The target was a DNA-binding protein from Thermotogae.

Target sequence: MIYRETDDILFVRLDNHEDFYESLQKVLVDTGTKSGIVINGIGMLRDFELGWFNIQCTRYEKKRYSMPHELLSLQGNIALKNGEIFIHLHASLAGPSNEAFGGHLFGGAVCNTAEIFILKTPGLSLKRGEGELFNPLI

Starting minibinder sequence: GHPNLTPEQLQKLQRKVGKILNEIEEAAANAGLAKAKEFEPRIELLEQILDAIQRALQGDATDEDVELIERAHRALQ

The predicted pose of the binder on its target:
Amino acid sequence: MIYRETDDILFVRLDNHEDFYESLQKVLVDTGTKSGIVINGIGMLRDFELGWFNIQCTRYEKKRYSMPHELLSLQGNIALKNGEIFIHLHASLAGPSNEAFGGHLFGGAVCNTAEIFILKTPGLSLKRGEGELFNPLI
Amino acid sequence: GHPNLTPEQLQKLQRKVGKILNEIEEAAANAGLAKAKEFEPRIELLEQILDAIQRALQGDATDEDVELIERAHRALQ
């Protein structure tokens, strides 16, 4: 992985075979980025997991995808949860058919590359609060 | 069988267990693939509890489901 910063922008490139969340967490810790907006991300993921929250059952329905897919969009935020950096991401991906699908991103490995831009928001001091079913951004 | 909980108590328990499961699943995601494996036994147990509660709410709970529900209820009081 590599990363570069301006005052407001963090650029991250993750490399082939890297664990997506573990590598991104390392960059955020290294840069002290505790509050931010994931503006976009493109590249490829493999061995990734997407979820859809089933309100009736009060749980995520998760599906794992072993094959490489194009990462079309990556959006989310970075906040503190119990004093630790917490990454909340949704992604859109496409396979060989180019049909797009997506959901809550629970994990994955980088295939070829992932190129991610983050807006740092230290003045917002984003945090995860307590809610009935999830920890909302506050 | 049926547990010694009202439908309202079952729904409250369902929301409590669901919140815990969601927090553990998100913690597992943020920890990365290698460490996420350590969360699997707890995730599996919480999913079993939610399945049991769902069956109980539909009148289809087994005796094993009732025991699991009542144990979870006591643990989260």
């Amino acid at each position: 992985m590599i990363y570069r910063e301006t005052d407001d922008i963090l650029f991250v490139r993750l490399d082939n075979h890297e664990d997506f969340y573990e590598s991104l967490q390392k960059v955020l810790v290294d840069t002290g980025t505790k509050s931010g907006i994931v503006i976009n991300g493109i590249g490829m993921l493999r061995d990734f997991e997407l979820g859809w929250f089933n309100i009736q059952c009060t749980r995520y329905e998760k599906k794992r995808y072993s094959m490489p897919h194009e990462l079309l969009s990556l959006q989310g935020n970075i906040a503190l949860k119990n004093g630790e950096i917490f990454i909340h991401l949704h992604a859109s991906l496409a396979g060989p058919s180019n049909e797009a699908f997506g959901g809550h991103l629970f994990g994955g490995a980088v295939c070829n590359t992932a190129e991610i831009f983050i807006l740092k928001t230290p003045g917002l001091s984003l945090k995860r609060g307590e809610g009935e079913l999830f920890n909302p951004l506050i | 069988g049926h547990p010694n909980l009202t439908p309202e108590q079952l729904q409250k328990l369902q929301r409590k267990v669901g919140k815990i499961l969601n927090e553990i699943e998100e913690a597992a995601a943020n920890a990365g693939l290698a460490k996420a494996k350590e969360f699997e036994p707890r995730i599996e147990l919480l999913e079993q509890i939610l399945d049991a509660i769902q069956r109980a709410l539909q009148g289809d709970a087994t005796d094993e489901d009732v025991e699991l529900i009542e144990r979870a209820h006591r643990a989260l009081q």

All structures and binding effects described here were predicted by computation, and none is an experimental finding.

## Trial 1

The binder received three edits: Glu23 to Gln, Leu33 to Ile and Glu47 to Phe. On the target, Glu23 had lain near the like-charged Glu130, Leu33 had touched Asp19 and made a backbone hydrogen bond to it, and Glu47 had grazed Arg59. The variant was far inferior to the starting design by the score. No reliable binding arrangement emerged, so contacts could not explain the loss.

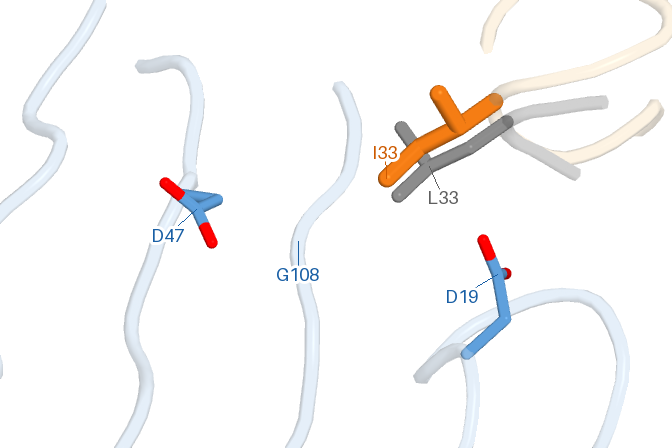
Binder Leu33 to Ile near target Asp19, Asp47 and Gly108, with the old side chain gray, the new one orange and target residues blue. The close-ups each come from a single predicted structure, whose polar contacts are dashed; the text follows the consensus of the predictions, so the two can differ.

## Trial 2

In the binder's first helix, Glu23 to Pro, Glu25 to Asn and Ala29 to Gly were combined. Glu23 had neighbored target Glu130, Glu25 had formed a salt bridge with target Lys62, and Ala29 had rested on target Phe106. Predicted binding was reduced. Asn25 made only a hydrogen bond to Lys62, and the other two barely reached the target. Proline and glycine may also have weakened the helix.

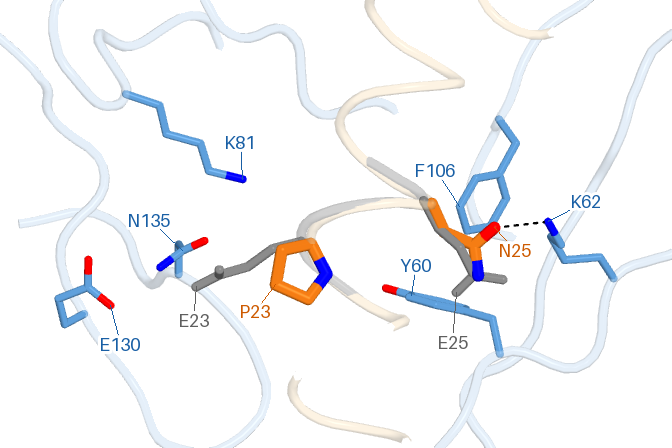
Binder Glu25 to Asn and Glu23 to Pro, with target Lys62, Lys81 and Glu130.

## Trial 3

The edits were Glu26 to Asn, Ala29 to Ser and Glu47 to Met, at binder positions touching target Phe86, Phe106 and, faintly, Arg59, respectively. Together they were predicted to destabilize the complex. Those contacts persisted, and Asn26 and Ser29 added hydrogen bonds to target His104 and the Phe106 backbone, leaving no evident cause.

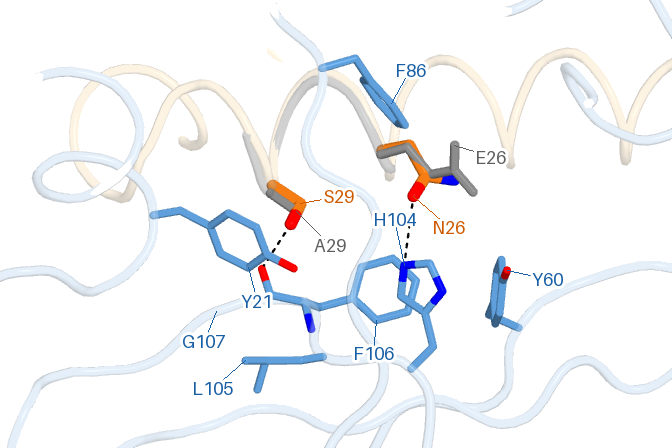
Binder Glu26 to Asn and Ala29 to Ser, with target Phe86, His104 and Phe106.

## Trial 4

A single edit, Leu33 to Gln, altered the second-helix residue lying against target Asp19. Predicted binding improved, and this variant became the current lead. Gln33 preserved the Asp19 contacts, packed against target Gly108 and hydrogen-bonded to the backbone of target Asp47. Its amide probably satisfied a backbone group that a hydrocarbon side chain could not.

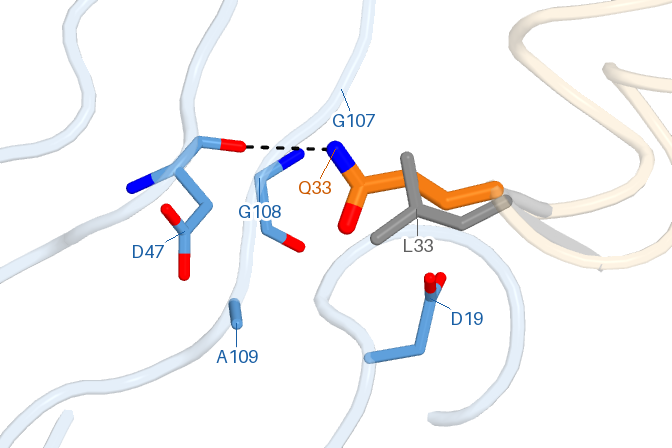
Binder Leu33 to Gln, with target Asp19, Asp47 and Gly108.

## Trial 5

Gly18 to Ser was paired with Gln54 to Arg, at binder sites that only brushed target Thr58 and Cys57, respectively. Predicted binding was essentially unchanged, and neither edit was kept. Ser18 hydrogen-bonded to both the side chain and backbone of Thr58, while Arg54 found no stable partner. Lost packing against target Leu133 and Lys62 may have offset the new bonds.

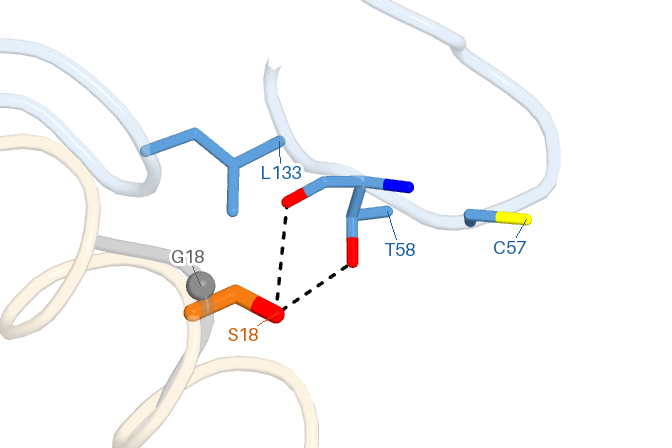
Binder Gly18 to Ser, with target Cys57, Thr58 and Leu133.

## Trial 6

This trial combined Glu26 to Asp with Gln33 to Leu. In the current lead, Glu26 touched target Phe86 and hydrogen-bonded to His104, while Gln33 bonded to the target's Asp47 backbone. The pair was inferior by the score. Both hydrogen bonds disappeared, although packing remained. Reversing the edit of trial 4 probably contributed, and the shorter aspartate may have added to the loss.

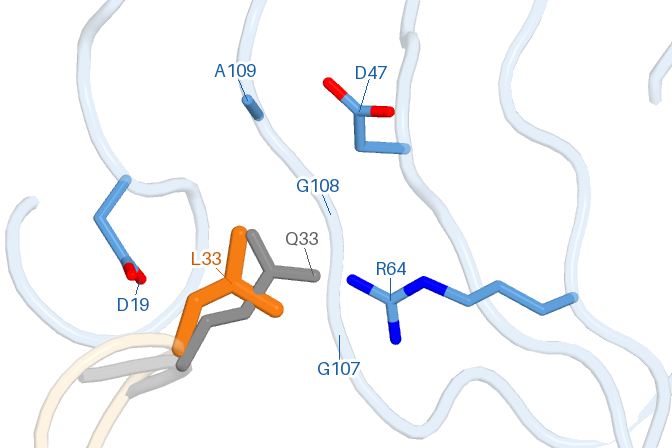
Binder Gln33 to Leu, with target Asp19, Asp47, Gly107 and Gly108.

## Trial 7

Asn30 to Gln lengthened a binder residue that packed against target Tyr21, Phe86 and Ile87 and hydrogen-bonded to target Gln25 and the Ile87 backbone. Predicted binding was about the same, so the current lead stood. Gln30 retained everything except the Tyr21 contact, suggesting that either amide could serve here.

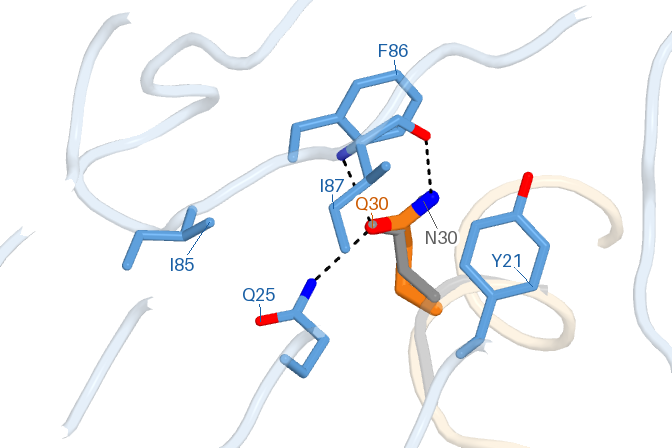
Binder Asn30 to Gln, with target Tyr21, Gln25, Phe86 and Ile87.

## Trial 8

Glu47 to Gln removed a charge from the binder's second helix, where the glutamate scarcely touched target Arg59. The variant was level with the current lead by the score and was set aside. Gln47 formed a hydrogen bond to Arg59, perhaps merely compensating for the lost attraction between opposite charges.

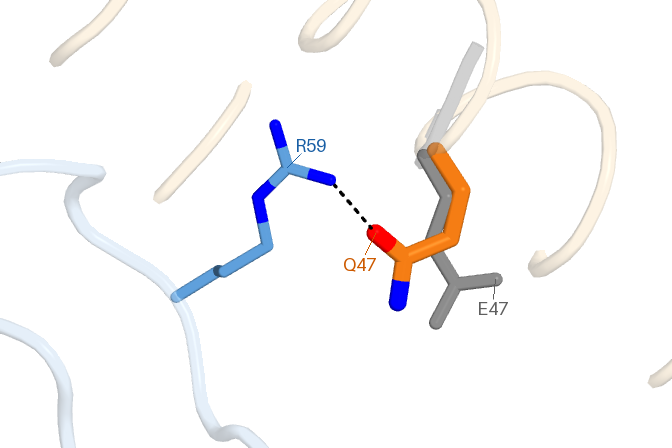
Binder Glu47 to Gln, with target Arg59.

## Trial 9

The binder's first helix received Arg15 to Lys, Glu23 to Ser and Ala29 to Asn. Arg15 had formed a salt bridge with target Glu132 and touched Leu133, Glu23 had sat near target Glu130, and Ala29 had met target Phe106. Predicted binding was greatly reduced. Lys15 kept the salt bridge, Ser23 made little contact, and Asn29 hydrogen-bonded to target His104 and the Phe106 backbone. Asn29 also reached target Tyr21 as binder Asn30 lost it, which hinted at crowding without explaining so large a loss.

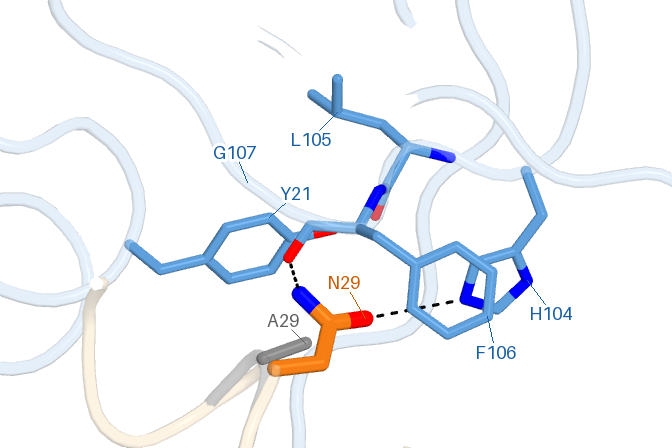
Binder Ala29 to Asn, with target Tyr21, His104 and Phe106.

## Trial 10

Arg15 to Ile was tested with Gly18 to Ser. The arginine had engaged target Glu132 and Leu133, and the glycine had grazed target Thr58. The pair was predicted to stabilize the complex and became the current lead. Ile15 packed against Glu132 and Leu133 without a salt bridge, and Ser18 hydrogen-bonded to Thr58. Nonpolar packing apparently sufficed at position 15, although neither edit was tested alone.

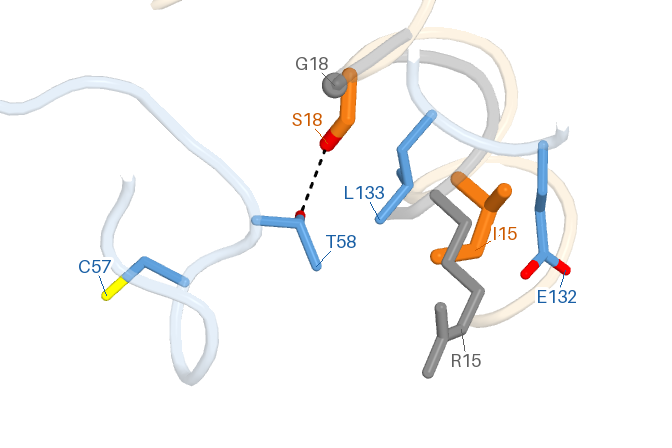
Binder Arg15 to Ile and Gly18 to Ser, with target Thr58, Glu132 and Leu133.

## Trial 11

The edits were Ile15 to Gly, Leu50 to Lys and Asp51 to Glu. Binder Ile15 had covered target Glu132 and Leu133, while Leu50 packed against target Arg59 and Asp51 formed a salt bridge with it. The combination was predicted to destabilize the complex severely. Gly15 and Glu51 held no lasting contacts, and Lys50, despite bonding to the target's Cys57 backbone, placed a positive charge beside Arg59. Lost packing, the broken salt bridge and repulsion could all have contributed.

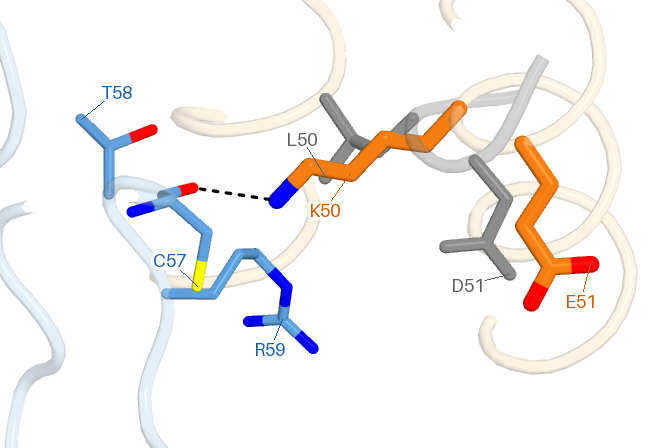
Binder Leu50 to Lys and Asp51 to Glu, with target Cys57, Thr58 and Arg59.

## Trial 12

Asn30 to Gln was combined with Gln33 to Leu, changing the binder amides that bonded to target Gln25 and Ile87 and to target Asp47, respectively. Predicted binding was reduced. Gln30 maintained its hydrogen bonds, but Leu33 could not bond to the Asp47 backbone. Since Gln30 alone had been neutral, leucine was the likelier cause.

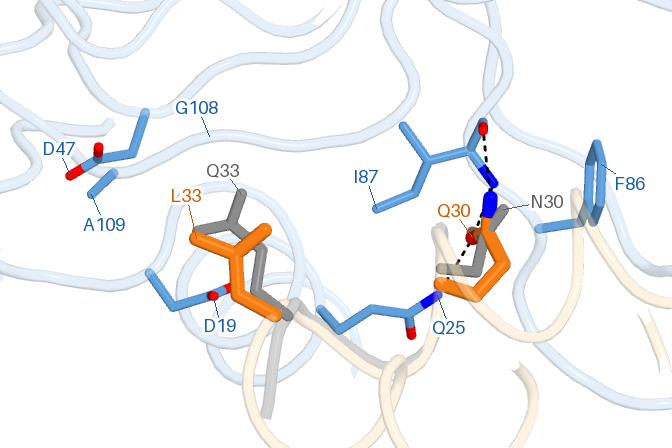
Binder Gln33 to Leu and Asn30 to Gln, with target Asp19, Gln25, Asp47 and Ile87.

## Trial 13

Lys19 to Ile accompanied Asn30 to Trp. Binder Lys19 had made a salt bridge with target Glu130, bonded to the Gly131 backbone and packed against Glu132 and Leu133; Asn30 had bonded to target Gln25 and Ile87. By the score, the result was far inferior to the current lead. Ile19 touched only Leu133, and Trp30 lay against target Tyr21, Gln25 and Ile87 without hydrogen bonds. Packing apparently could not replace the polar interactions lost across the two sites.

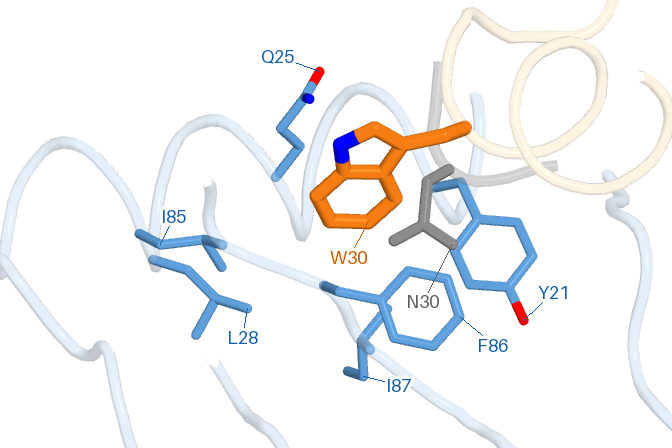
Binder Asn30 to Trp, with target Tyr21, Gln25, Phe86 and Ile87.

## Trial 14

Lys19 to Pro and Leu50 to Tyr replaced the binder residues facing the target's Glu130 loop and Arg59, respectively. Predicted binding was reduced. Tyr50 still touched Arg59 and gained a hydrogen bond to the target's Cys57 backbone, whereas Pro19 barely met the loop. Losing the lysine's bonds and placing proline within a helix were plausible causes.

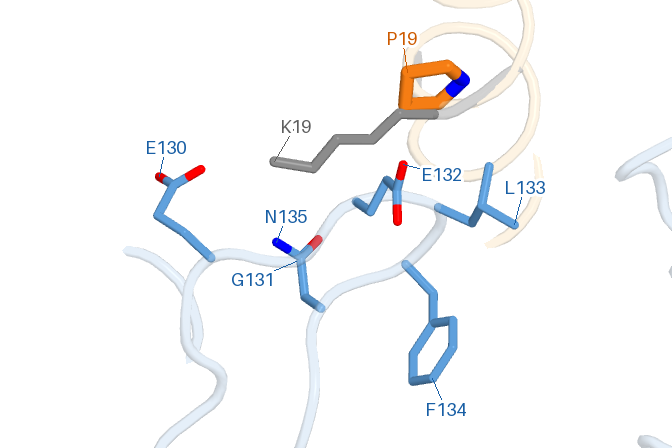
Binder Lys19 to Pro, with the target loop from Glu130 to Asn135.

## Trial 15

Glu26 to Asn was paired with Ala29 to Arg. Binder Glu26 had contacted target Phe86 and His104, and Ala29 had contacted target Phe106. Predicted binding was sharply reduced. Asn26 kept only Phe86, while Arg29 added contact with target Tyr21 and a bond to the Ile87 backbone. Binder Ser18 and Asn22 both lost hydrogen bonds, so the bulky arginine may have displaced the helix.

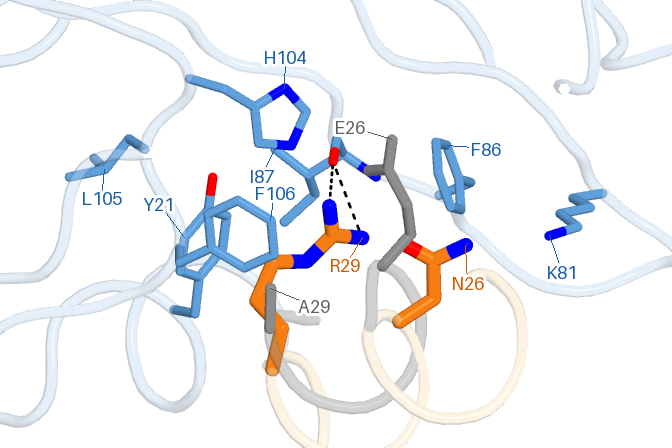
Binder Ala29 to Arg and Glu26 to Asn, with target Tyr21, Phe86, Ile87 and Phe106.

## Trial 16

The binder received Asn22 to Ile, Asn30 to Gln and Ala31 to Lys. Asn22 had hydrogen-bonded to the target's Leu133 backbone, Asn30 had bonded to target Gln25 and Ile87, and Ala31 had brushed target Glu22. The variant was superior by the score and became the current lead. Ile22 packed against target Phe53, Leu133 and Phe134, and binder Glu26 gained a salt bridge with target Lys81. Gln30 kept the same hydrogen bonds and Lys31 remained peripheral, making isoleucine's fit to this hydrophobic patch the likeliest, though unisolated, explanation.

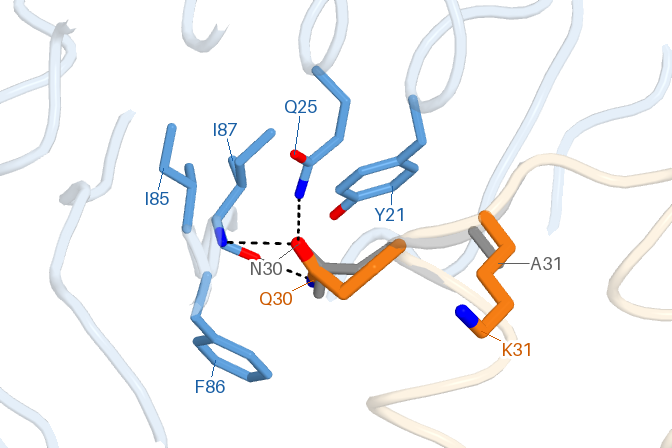
Binder Asn30 to Gln and Ala31 to Lys, with target Tyr21, Gln25, Phe86 and Ile87.

## Trial 17

Gln30 to Ala was tested with Gly32 to Asn. Binder Gln30 had engaged target Gln25, Phe86 and Ile87, while Gly32, in the loop between helices, skirted target Asp19, Tyr21 and Glu22. A large destabilization of the complex was predicted. Asn32 hydrogen-bonded to Glu22, but Ala30 had no persistent contact. Removing the amide probably cost an anchor, and replacing glycine may have strained the turn.

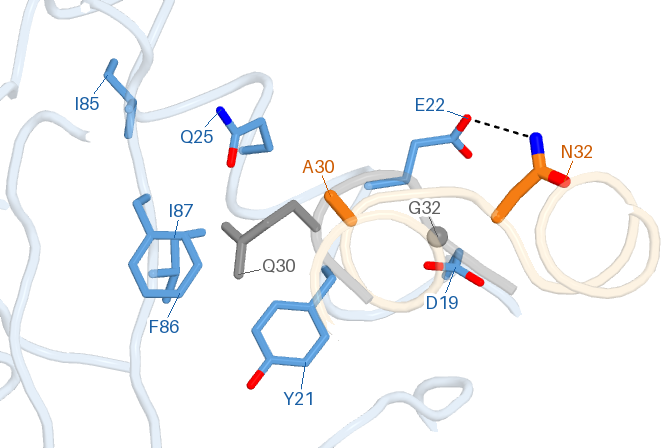
Binder Gln30 to Ala and Gly32 to Asn, with target Glu22, Gln25, Phe86 and Ile87.

## Trial 18

Glu47 to Gln was combined with Gln54 to Ile. Both binder residues had lightly touched target Arg59, and Gln54 also grazed Cys57. Predicted binding improved, and both edits were kept. Gln47 bonded to Arg59 through its side chain and backbone, Ile54 packed against Cys57, and binder Glu23 exchanged its proximity to target Glu130 for a salt bridge with Lys81. Because Gln47 alone had been neutral in an earlier design, the gain probably came from Ile54 or the pairing.

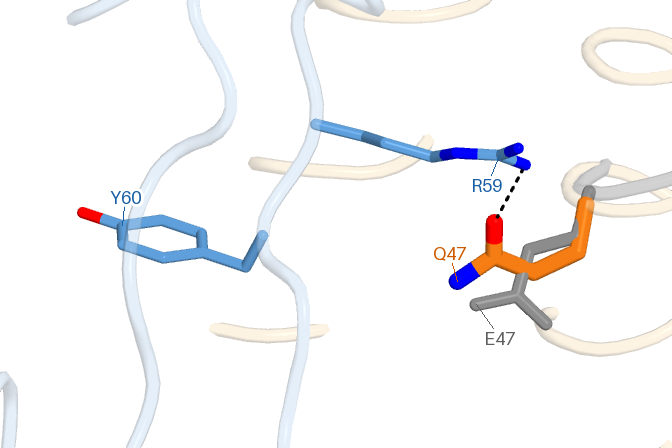
Binder Glu47 to Gln, with target Arg59 and Tyr60.

## The final design and the target's preferences

The design from trial 18 was the best overall, far superior to the start by the score, with a confidently predicted interface. It carried Ile15, Ser18, Ile22, Gln30, Lys31, Gln33, Gln47 and Ile54.

Final sequence: GHPNLTPEQLQKLQIKVSKILIEIEEAAAQKGQAKAKEFEPRIELLQQILDAIIRALQGDATDEDVELIERAHRALQ

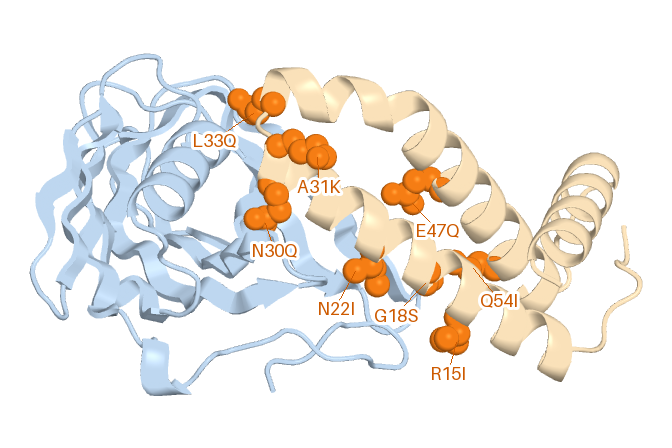
The final complex, with the target pale blue, the binder pale orange and side chains that differ from the start as orange spheres.

The predictions favored amides where the target offered backbone partners: glutamine at binder position 33 for target Asp47, the only gain isolated by a single edit, and asparagine or glutamine at 30 for target Ile87 and Gln25. In combined edits, they favored isoleucine at 15 against target Leu133, at 22 against Phe53, Leu133 and Phe134, and at 54 against Cys57, along with serine at 18 for Thr58.

Complementary charges completed the modelled interface. Binder Lys19 paired with target Glu130, binder Glu23 and Glu26 with target Lys81, and binder Glu25 with target Lys62. Binder Gln47, Leu50 and Asp51 surrounded target Arg59.

The predictions disfavored returning to leucine at binder position 33. Less certainly, because these edits came in groups, they argued against replacing the small Ala29 on target Phe106, removing Lys19 or the amide at 30, shortening Glu26, placing a positive charge beside target Arg59, and introducing proline or glycine into the first helix.